Designing a minibinder against OstA

How can a small protein grip an exposed beta strand whose backbone needs hydrogen-bond partners and whose side chains mix aromatic, aliphatic and charged groups? That is the problem posed by this site on the organic solvent tolerance protein OstA from Cyanobacteriota.

Target sequence, possibly a single domain: MMVPALLTTLGVTAFAEESQPAGELITIESDQQAADNTTGVVTASGNVRLVHADRGVVATGRQAQYFTKEDRIVLSGDVDVVQEDGNALRADRVVYWLGEDRVQATPLAGEQVFSRWLLKNQETPSANP

Starting binder, 63 residues: NEQYMPIFVSVNDDGNIVVNVKFEGVDEVYRYEIDPDENPDVEAAIARYIEEAIAAYRAAQAQ

This is the structural model for those sequences.
Amino acid sequence: MMVPALLTTLGVTAFAEESQPAGELITIESDQQAADNTTGVVTASGNVRLVHADRGVVATGRQAQYFTKEDRIVLSGDVDVVQEDGNALRADRVVYWLGEDRVQATPLAGEQVFSRWLLKNQETPSANP
Amino acid sequence: NEQYMPIFVSVNDDGNIVVNVKFEGVDEVYRYEIDPDENPDVEAAIARYIEEAIAAYRAAQAQ
């Protein structure tokens, strides 16, 4: 695949010291789910809604795969991700590496990746006094 | 109160990456085009242009 990665640095909260997977706080709703306990992969299909409570993230898409042993989530198909801070991402495919707090988004061919970031207020910097 | 920054990234017909950075409430759009043959680290180029757009926006607001 030589399509350039349309990487968005969606709200890098530099909090990767405790790489305890937050799997206990990730919930997935879907029309169909399958779990493979040997590989640790959960596959969700149809009207997928994923909530990552520790990050305040809600994501939706047509399919999700949660690779629990790799701390990696792959959502695909009309992916919409919203964080409680108001940050947002829309793409065809989103890969999230939980342990690295890294996100990669990919559009469908001929489409675009959209993101919306809250720009921290700079008029009132945490200046002196 | 809050300033949101919509960003659109796509690939045009020439195979170049187009980055459009907007600031909500402002008509100006900051558009950048990246040739992947001339920019082997496309991810870094996108990030650099986003930071450039933020700096330009902040400079214009100080006006």

The binder's first strand pairs with the target along Val113 to Leu119, and its helix adds side-chain contacts. All structures and effects described here come from computer predictions of the interface, and none is measured. Each round mutates the baseline, the best binder so far, and is compared with it.

1. Problem: Binder Asn1, in the terminal loop, has no steady target contact. What does serine in place of Asn1 do? Solution: Computed binding goes up, and Ser1 joins the baseline. Serine has no steady partner either, so the contacts do not explain the gain.

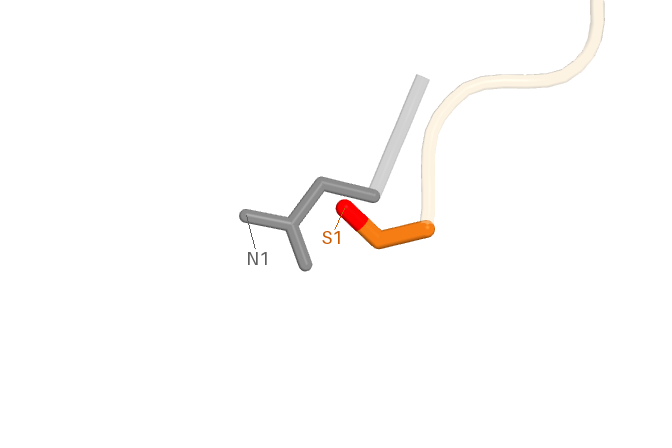
Serine in place of Asn1, with the old side chain gray and the new one orange; target residues, blue in other close-ups, are too distant to appear. Only one of the repeated predictions is pictured each time, with dashes for its possible hydrogen bonds; the description keeps to bonds found in a majority of the models.

2. Problem: Val9, in the binder's first strand, makes a backbone hydrogen bond with target Val113. How does threonine in its place fare? Solution: The mutation is computed to be unfavorable, and Val9 stays. No reliable pose emerges. Threonine has a similar shape and the same backbone groups, so the cause is unclear.

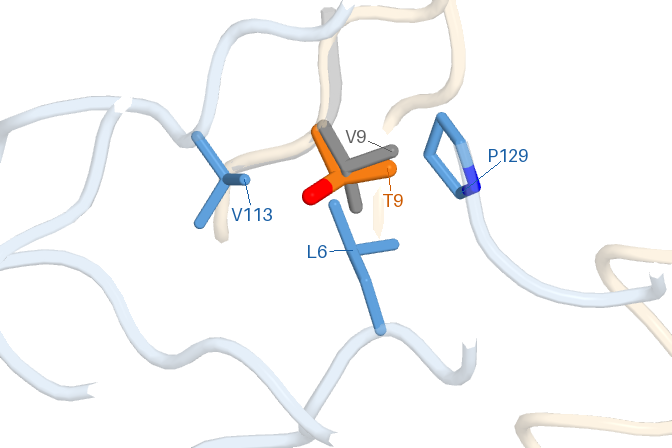
Threonine in place of Val9, overlaid on the baseline pose near target Leu6 and Val113.

3. Problem: Binder Ile7 pairs its backbone with target Ser115 and rests on Trp117, while Arg58 in the binder's helix hydrogen-bonds to the backbone of target Lys120. What follows from threonine in place of both? Solution: The pair is predicted to be severely damaging and is dropped. The binder cannot be placed with confidence, and this round cannot divide the blame.

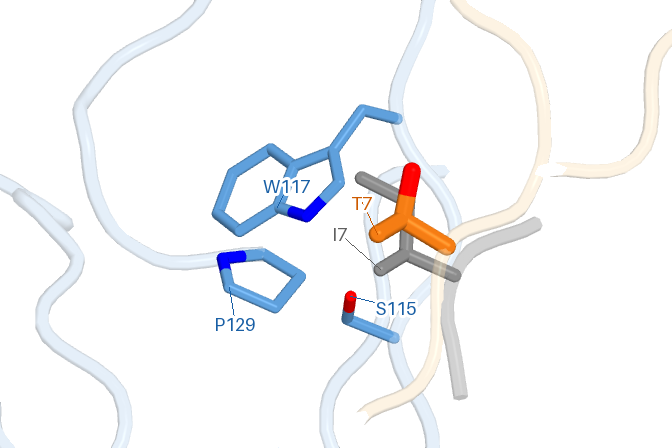
Threonine in place of Ile7, overlaid on the baseline pose beside target Ser115 and Trp117.

4. Problem: Ile54, in the binder's helix, lies against target Leu119. What about phenylalanine in its place? Solution: Computed binding goes down sharply, so Ile54 remains. There is no dependable pose, but a large, rigid ring may not fit the space around target Leu119.

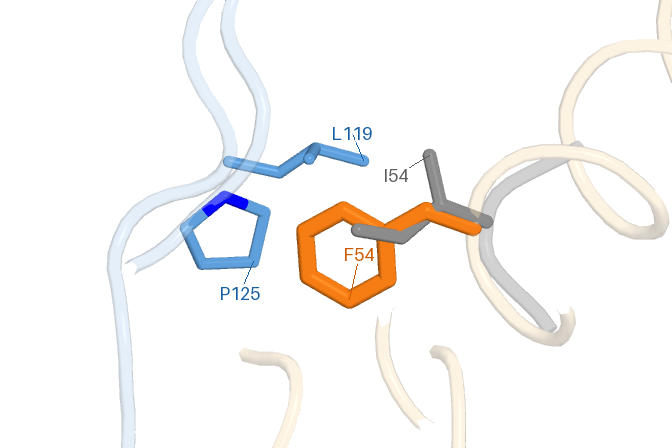
Phenylalanine in place of Ile54, overlaid on the baseline pose near target Leu119 and Pro125.

5. Problem: Binder Arg58 hydrogen-bonds to the backbone of target Lys120. What does isoleucine in its place do? Solution: It is predicted to be damaging and is set aside. The pose is uncertain. Isoleucine's side chain cannot donate a hydrogen bond, which may explain the loss.

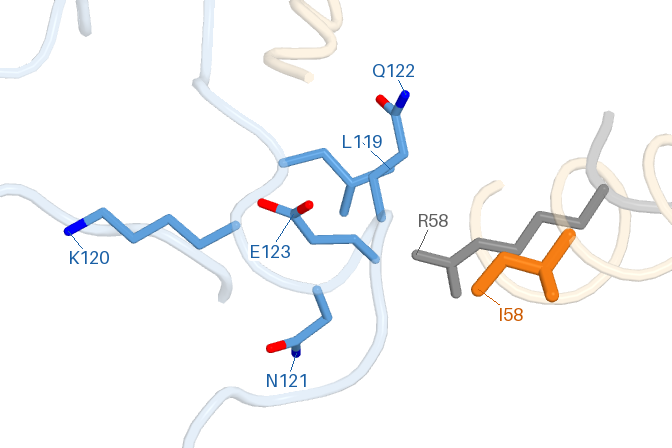
Isoleucine in place of Arg58, with target Leu119 through Glu123.

6. Problem: Binder Ile7 pairs with target Ser115 and touches Trp117. How does serine in place of Ile7 fare? Solution: This is computed to be highly unfavorable, and Ile7 stays. No trustworthy pose results. Both small polar replacements tried here accompany large losses, suggesting that the target's indole ring needs a substantial nonpolar neighbor.

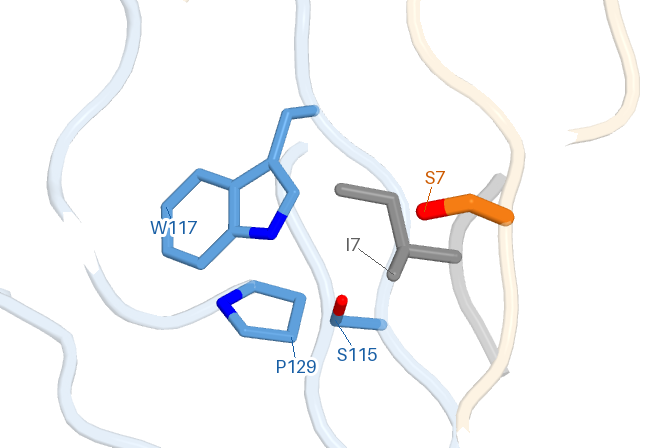
Serine in place of Ile7, overlaid on the baseline pose beside target Ser115 and Trp117.

7. Problem: Gln3, in the binder's opening loop, meets target Leu119 through packing and a backbone hydrogen bond, and binder Arg58 bonds to target Lys120. What happens with tyrosine in place of Gln3 and histidine in place of Arg58? Solution: Computed binding goes down, and the baseline stands. The new contacts are uncertain. Histidine may lack arginine's reach, though tyrosine could also be responsible.

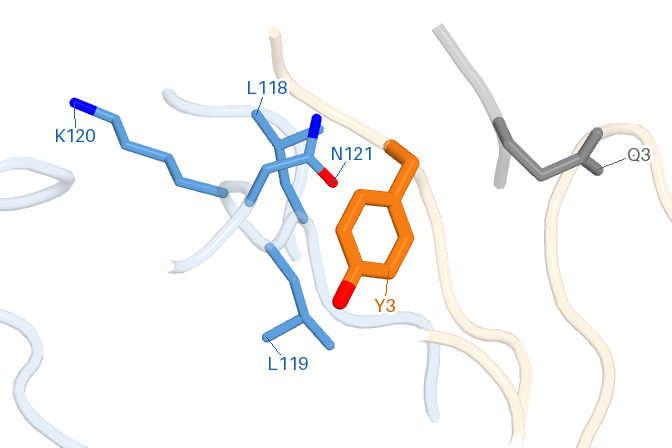
Tyrosine in place of Gln3, with target Leu118 through Asn121.

8. Problem: Glu24, in a binder loop, forms a salt bridge with target Arg116. What does aspartate in its place do? Solution: The mutation is computed to be unfavorable and is not kept. The binder shifts, and Asp24 has no steady target contact. With one methylene fewer, its carboxylate probably falls short of the arginine.

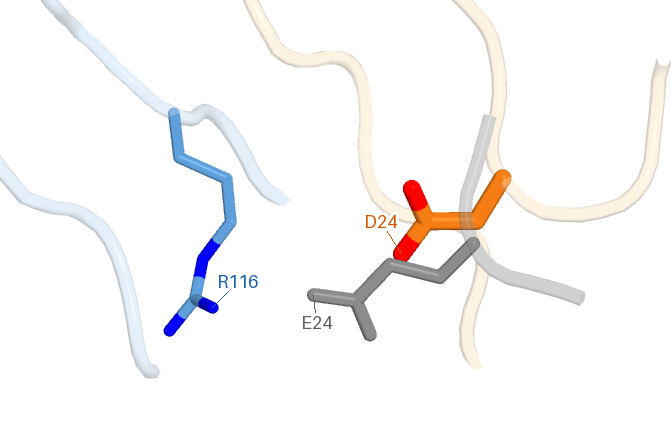
Aspartate in place of Glu24, with target Arg116.

9. Problem: Tyr4, in the binder's first strand, hydrogen-bonds to the backbone of target Asp85 and lies against Gly86, Arg116 and Leu118. Glu43, in the binder's helix, forms a salt bridge with target Arg102. How do glutamine in place of Tyr4 and tryptophan in place of Glu43 fare? Solution: Computed binding goes down steeply, and neither is kept. No pose is reliable. Losing the ring's packing, the charge pair or both could account for this.

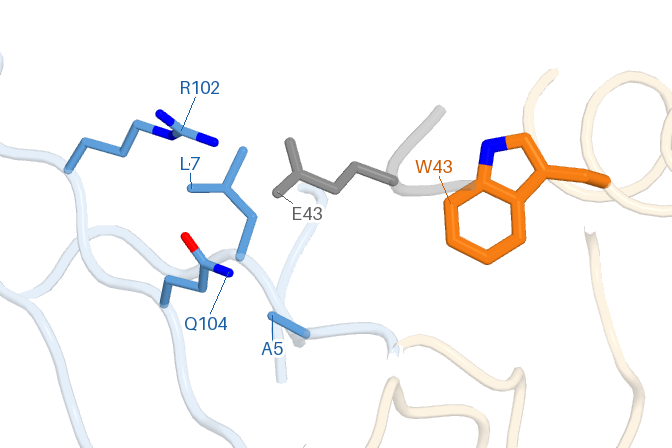
Tryptophan in place of Glu43, overlaid on the baseline pose near target Arg102 and Gln104.

10. Problem: In the binder's first strand, Met5 pairs its backbone with target Trp117, and Pro6 only grazes target Phe114, Ser115 and Arg116. What comes of isoleucine in place of Met5 and glutamate in place of Pro6? Solution: The pair is predicted to be tolerated, with little change, and the baseline stays. In a shifted pose, Ile5 keeps the backbone bond and leans on target Trp117, while Glu6 meets target Phe114 and Arg116. Extra contacts need not bring a net gain.

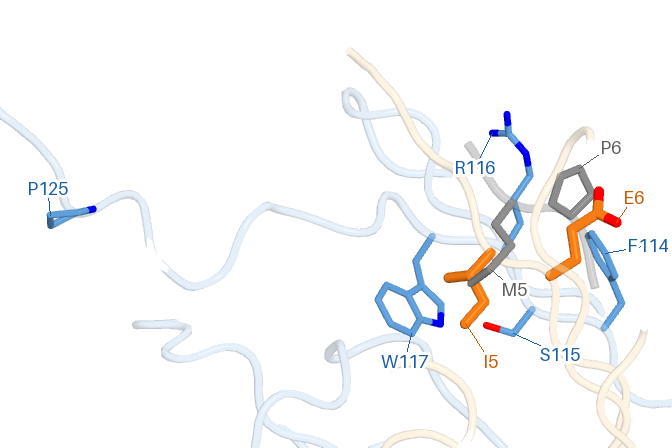
Isoleucine in place of Met5 and glutamate in place of Pro6, with target Phe114 through Trp117.

11. Problem: Tyr57, in the binder's helix, sits against target Leu119. What does serine in its place do? Solution: It is predicted to be very damaging, so Tyr57 remains. The binder finds no convincing pose. Serine is probably too small and polar to cover the leucine as the ring does.

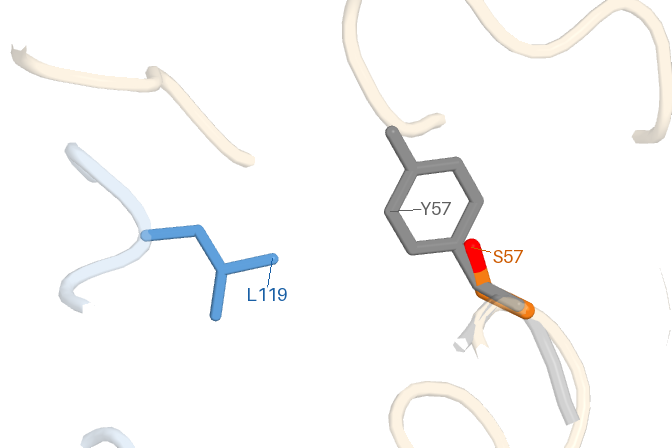
Serine in place of Tyr57, overlaid on the baseline pose beside target Leu119.

12. Problem: Phe8, in the binder's first strand, rests on target Gln112 and Phe114, and binder Val9 pairs with target Val113. What about tyrosine in place of Phe8 and alanine in place of Val9? Solution: The combination is computed to be favorable, and both enter the baseline. Each new residue keeps its predecessor's partners, so the contacts reveal neither the reason nor which mutation matters.

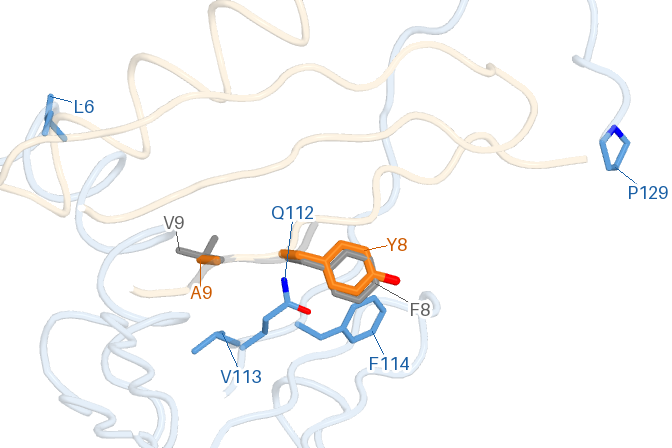
Tyrosine in place of Phe8 and alanine in place of Val9, with target Gln112, Val113 and Phe114.

13. Problem: Glu2, in the binder's opening loop, touches target Leu118. How does arginine in its place fare? Solution: Computed binding goes up, and Arg2 is carried forward. It touches the same leucine. Its longer chain may pack better, or its positive charge may suit nearby target Glu123, although no salt bridge appears.

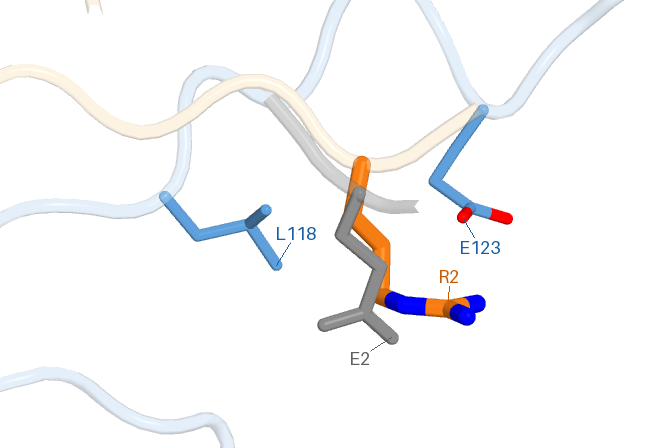
Arginine in place of Glu2, with target Leu118 and Glu123.

14. Problem: Binder Tyr8 lies against target Gln112 and Phe114. What happens with phenylalanine in place of Tyr8? Solution: The reversal is computed to be strongly unfavorable, and Tyr8 stays. The binder moves, leaving Phe8 without a steady target contact. The hydroxyl therefore seems important in this baseline. Phenylalanine holds these contacts in earlier designs, so the preference probably depends on other binder residues, perhaps Ala9.

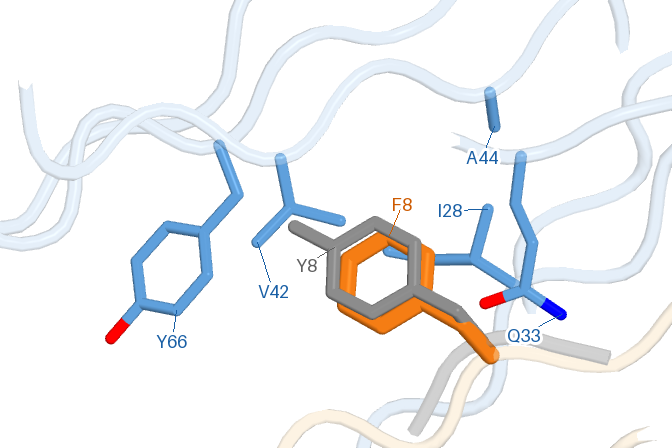
Phenylalanine in place of Tyr8, with the old binder overlaid on the new pose near target Ile28, Val42 and Tyr66.

15. Problem: Binder Tyr4 bonds to target Asp85 and contacts Gly86, Arg116 and Leu118, while binder Arg58 now only brushes target Leu119 and Asn121. What follows from leucine in place of Tyr4 and histidine in place of Arg58? Solution: The pair is predicted to be highly damaging and is discarded. Its pose is unresolved. Leucine lacks tyrosine's flat ring and hydroxyl, a plausible cause, but histidine's share is unknown.

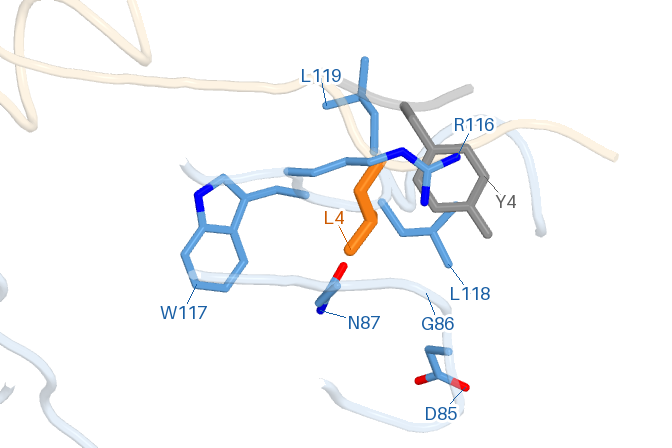
Leucine in place of Tyr4, overlaid on the baseline pose near target Asp85, Gly86, Arg116 and Leu118.

16. Problem: Binder Glu24 and Glu43 form salt bridges with target Arg116 and Arg102, respectively. How do tyrosine in place of Glu24 and alanine in place of Glu43 fare? Solution: Computed binding goes far down, and both glutamates remain. No credible pose emerges. Removing both charge pairs is the likely cost, though their effects cannot be separated.

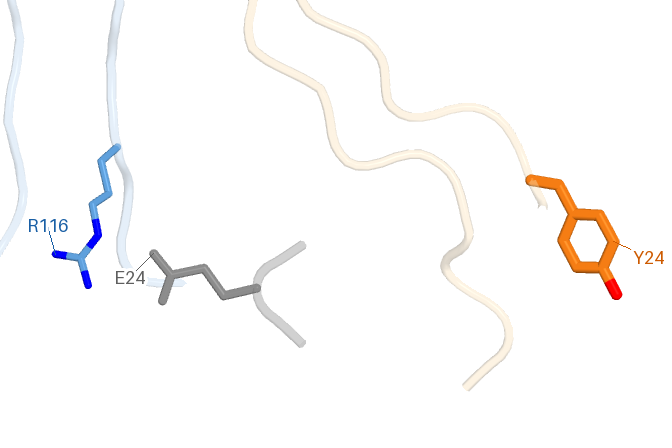
Tyrosine in place of Glu24, overlaid on the baseline pose beside target Arg116.

17. Problem: Binder Pro6 skims target Phe114, Ser115 and Arg116, and binder Ala9 pairs with target Val113. What does glutamate in place of both do? Solution: This is predicted to be advantageous, and both join the baseline. Glu6 settles against target Phe114 and Arg116, and Glu9 keeps the backbone bond. Binder Met5 and Val11 gain contacts with target Leu119 and Pro4, respectively, while binder Glu24 loses its salt bridge. Replacing proline may ease strand pairing, but Glu6 brings no net gain alongside Ile5 in round 10, and neither mutation is tested alone.

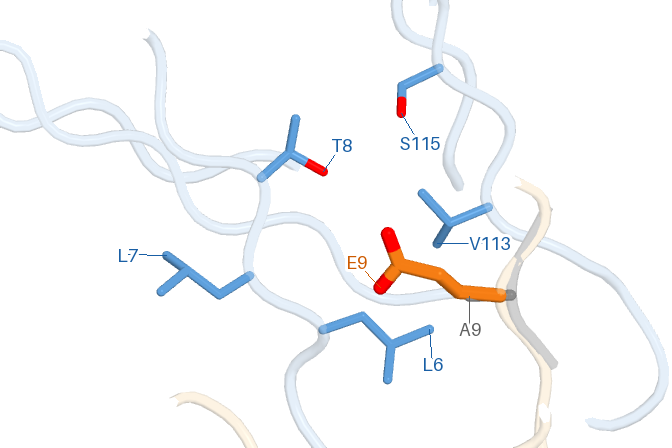
Glutamate in place of Ala9, with the old binder overlaid on the new pose near target Leu6, Val113 and Ser115.

18. Problem: Binder Ser1 has no steady target contact, and binder Glu9 pairs with target Val113. What comes of asparagine in place of Ser1 and alanine in place of Glu9? Solution: Computed binding goes down, and the baseline holds. Contacts at both positions are unchanged and offer no explanation. Round 1 already favors serine, so the loss cannot be assigned to position 9 alone.

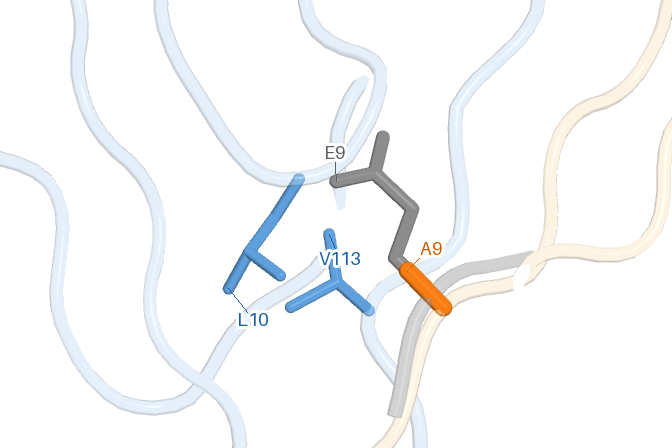
Alanine in place of Glu9, with the old binder overlaid on the new pose near target Leu10 and Val113.

The best design comes from round 17 and carries Ser1, Arg2, Glu6, Tyr8 and Glu9. Its computed binding is far better than that of the starting binder, and its interface is predicted with confidence.

Final sequence: SRQYMEIYESVNDDGNIVVNVKFEGVDEVYRYEIDPDENPDVEAAIARYIEEAIAAYRAAQAQ

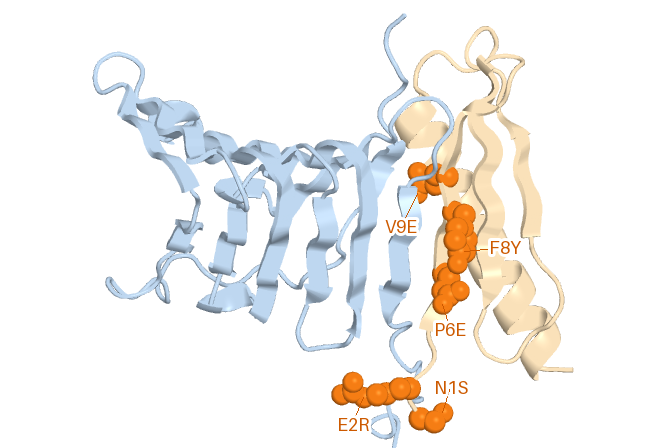
The final complex, with the target pale blue, the binder pale orange and side chains that differ from the start as orange spheres.

The predictions favor a binder whose backbone at positions 3, 5, 7 and 9 pairs with target Leu119, Trp117, Ser115 and Val113. Along this stretch they favor nonpolar Ile7 against target Trp117 and Tyr8 against target Gln112 and Phe114. Binder Tyr4, bonded to target Asp85, and glutamates at 6 and 9 also look suitable, on evidence from paired mutations.

From the binder's helix, the predictions favor aliphatic Ile54 and aromatic Tyr57 around target Leu119, a long hydrogen-bond donor at 58, and probably an acid at 43 facing target Arg102. At the binder's tip, they prefer Ser1 and Arg2. They argue against small polar residues at 7 or 57, phenylalanine at 54, threonine at 9, a shorter acid at 24, and removing the acids at 24 and 43 together.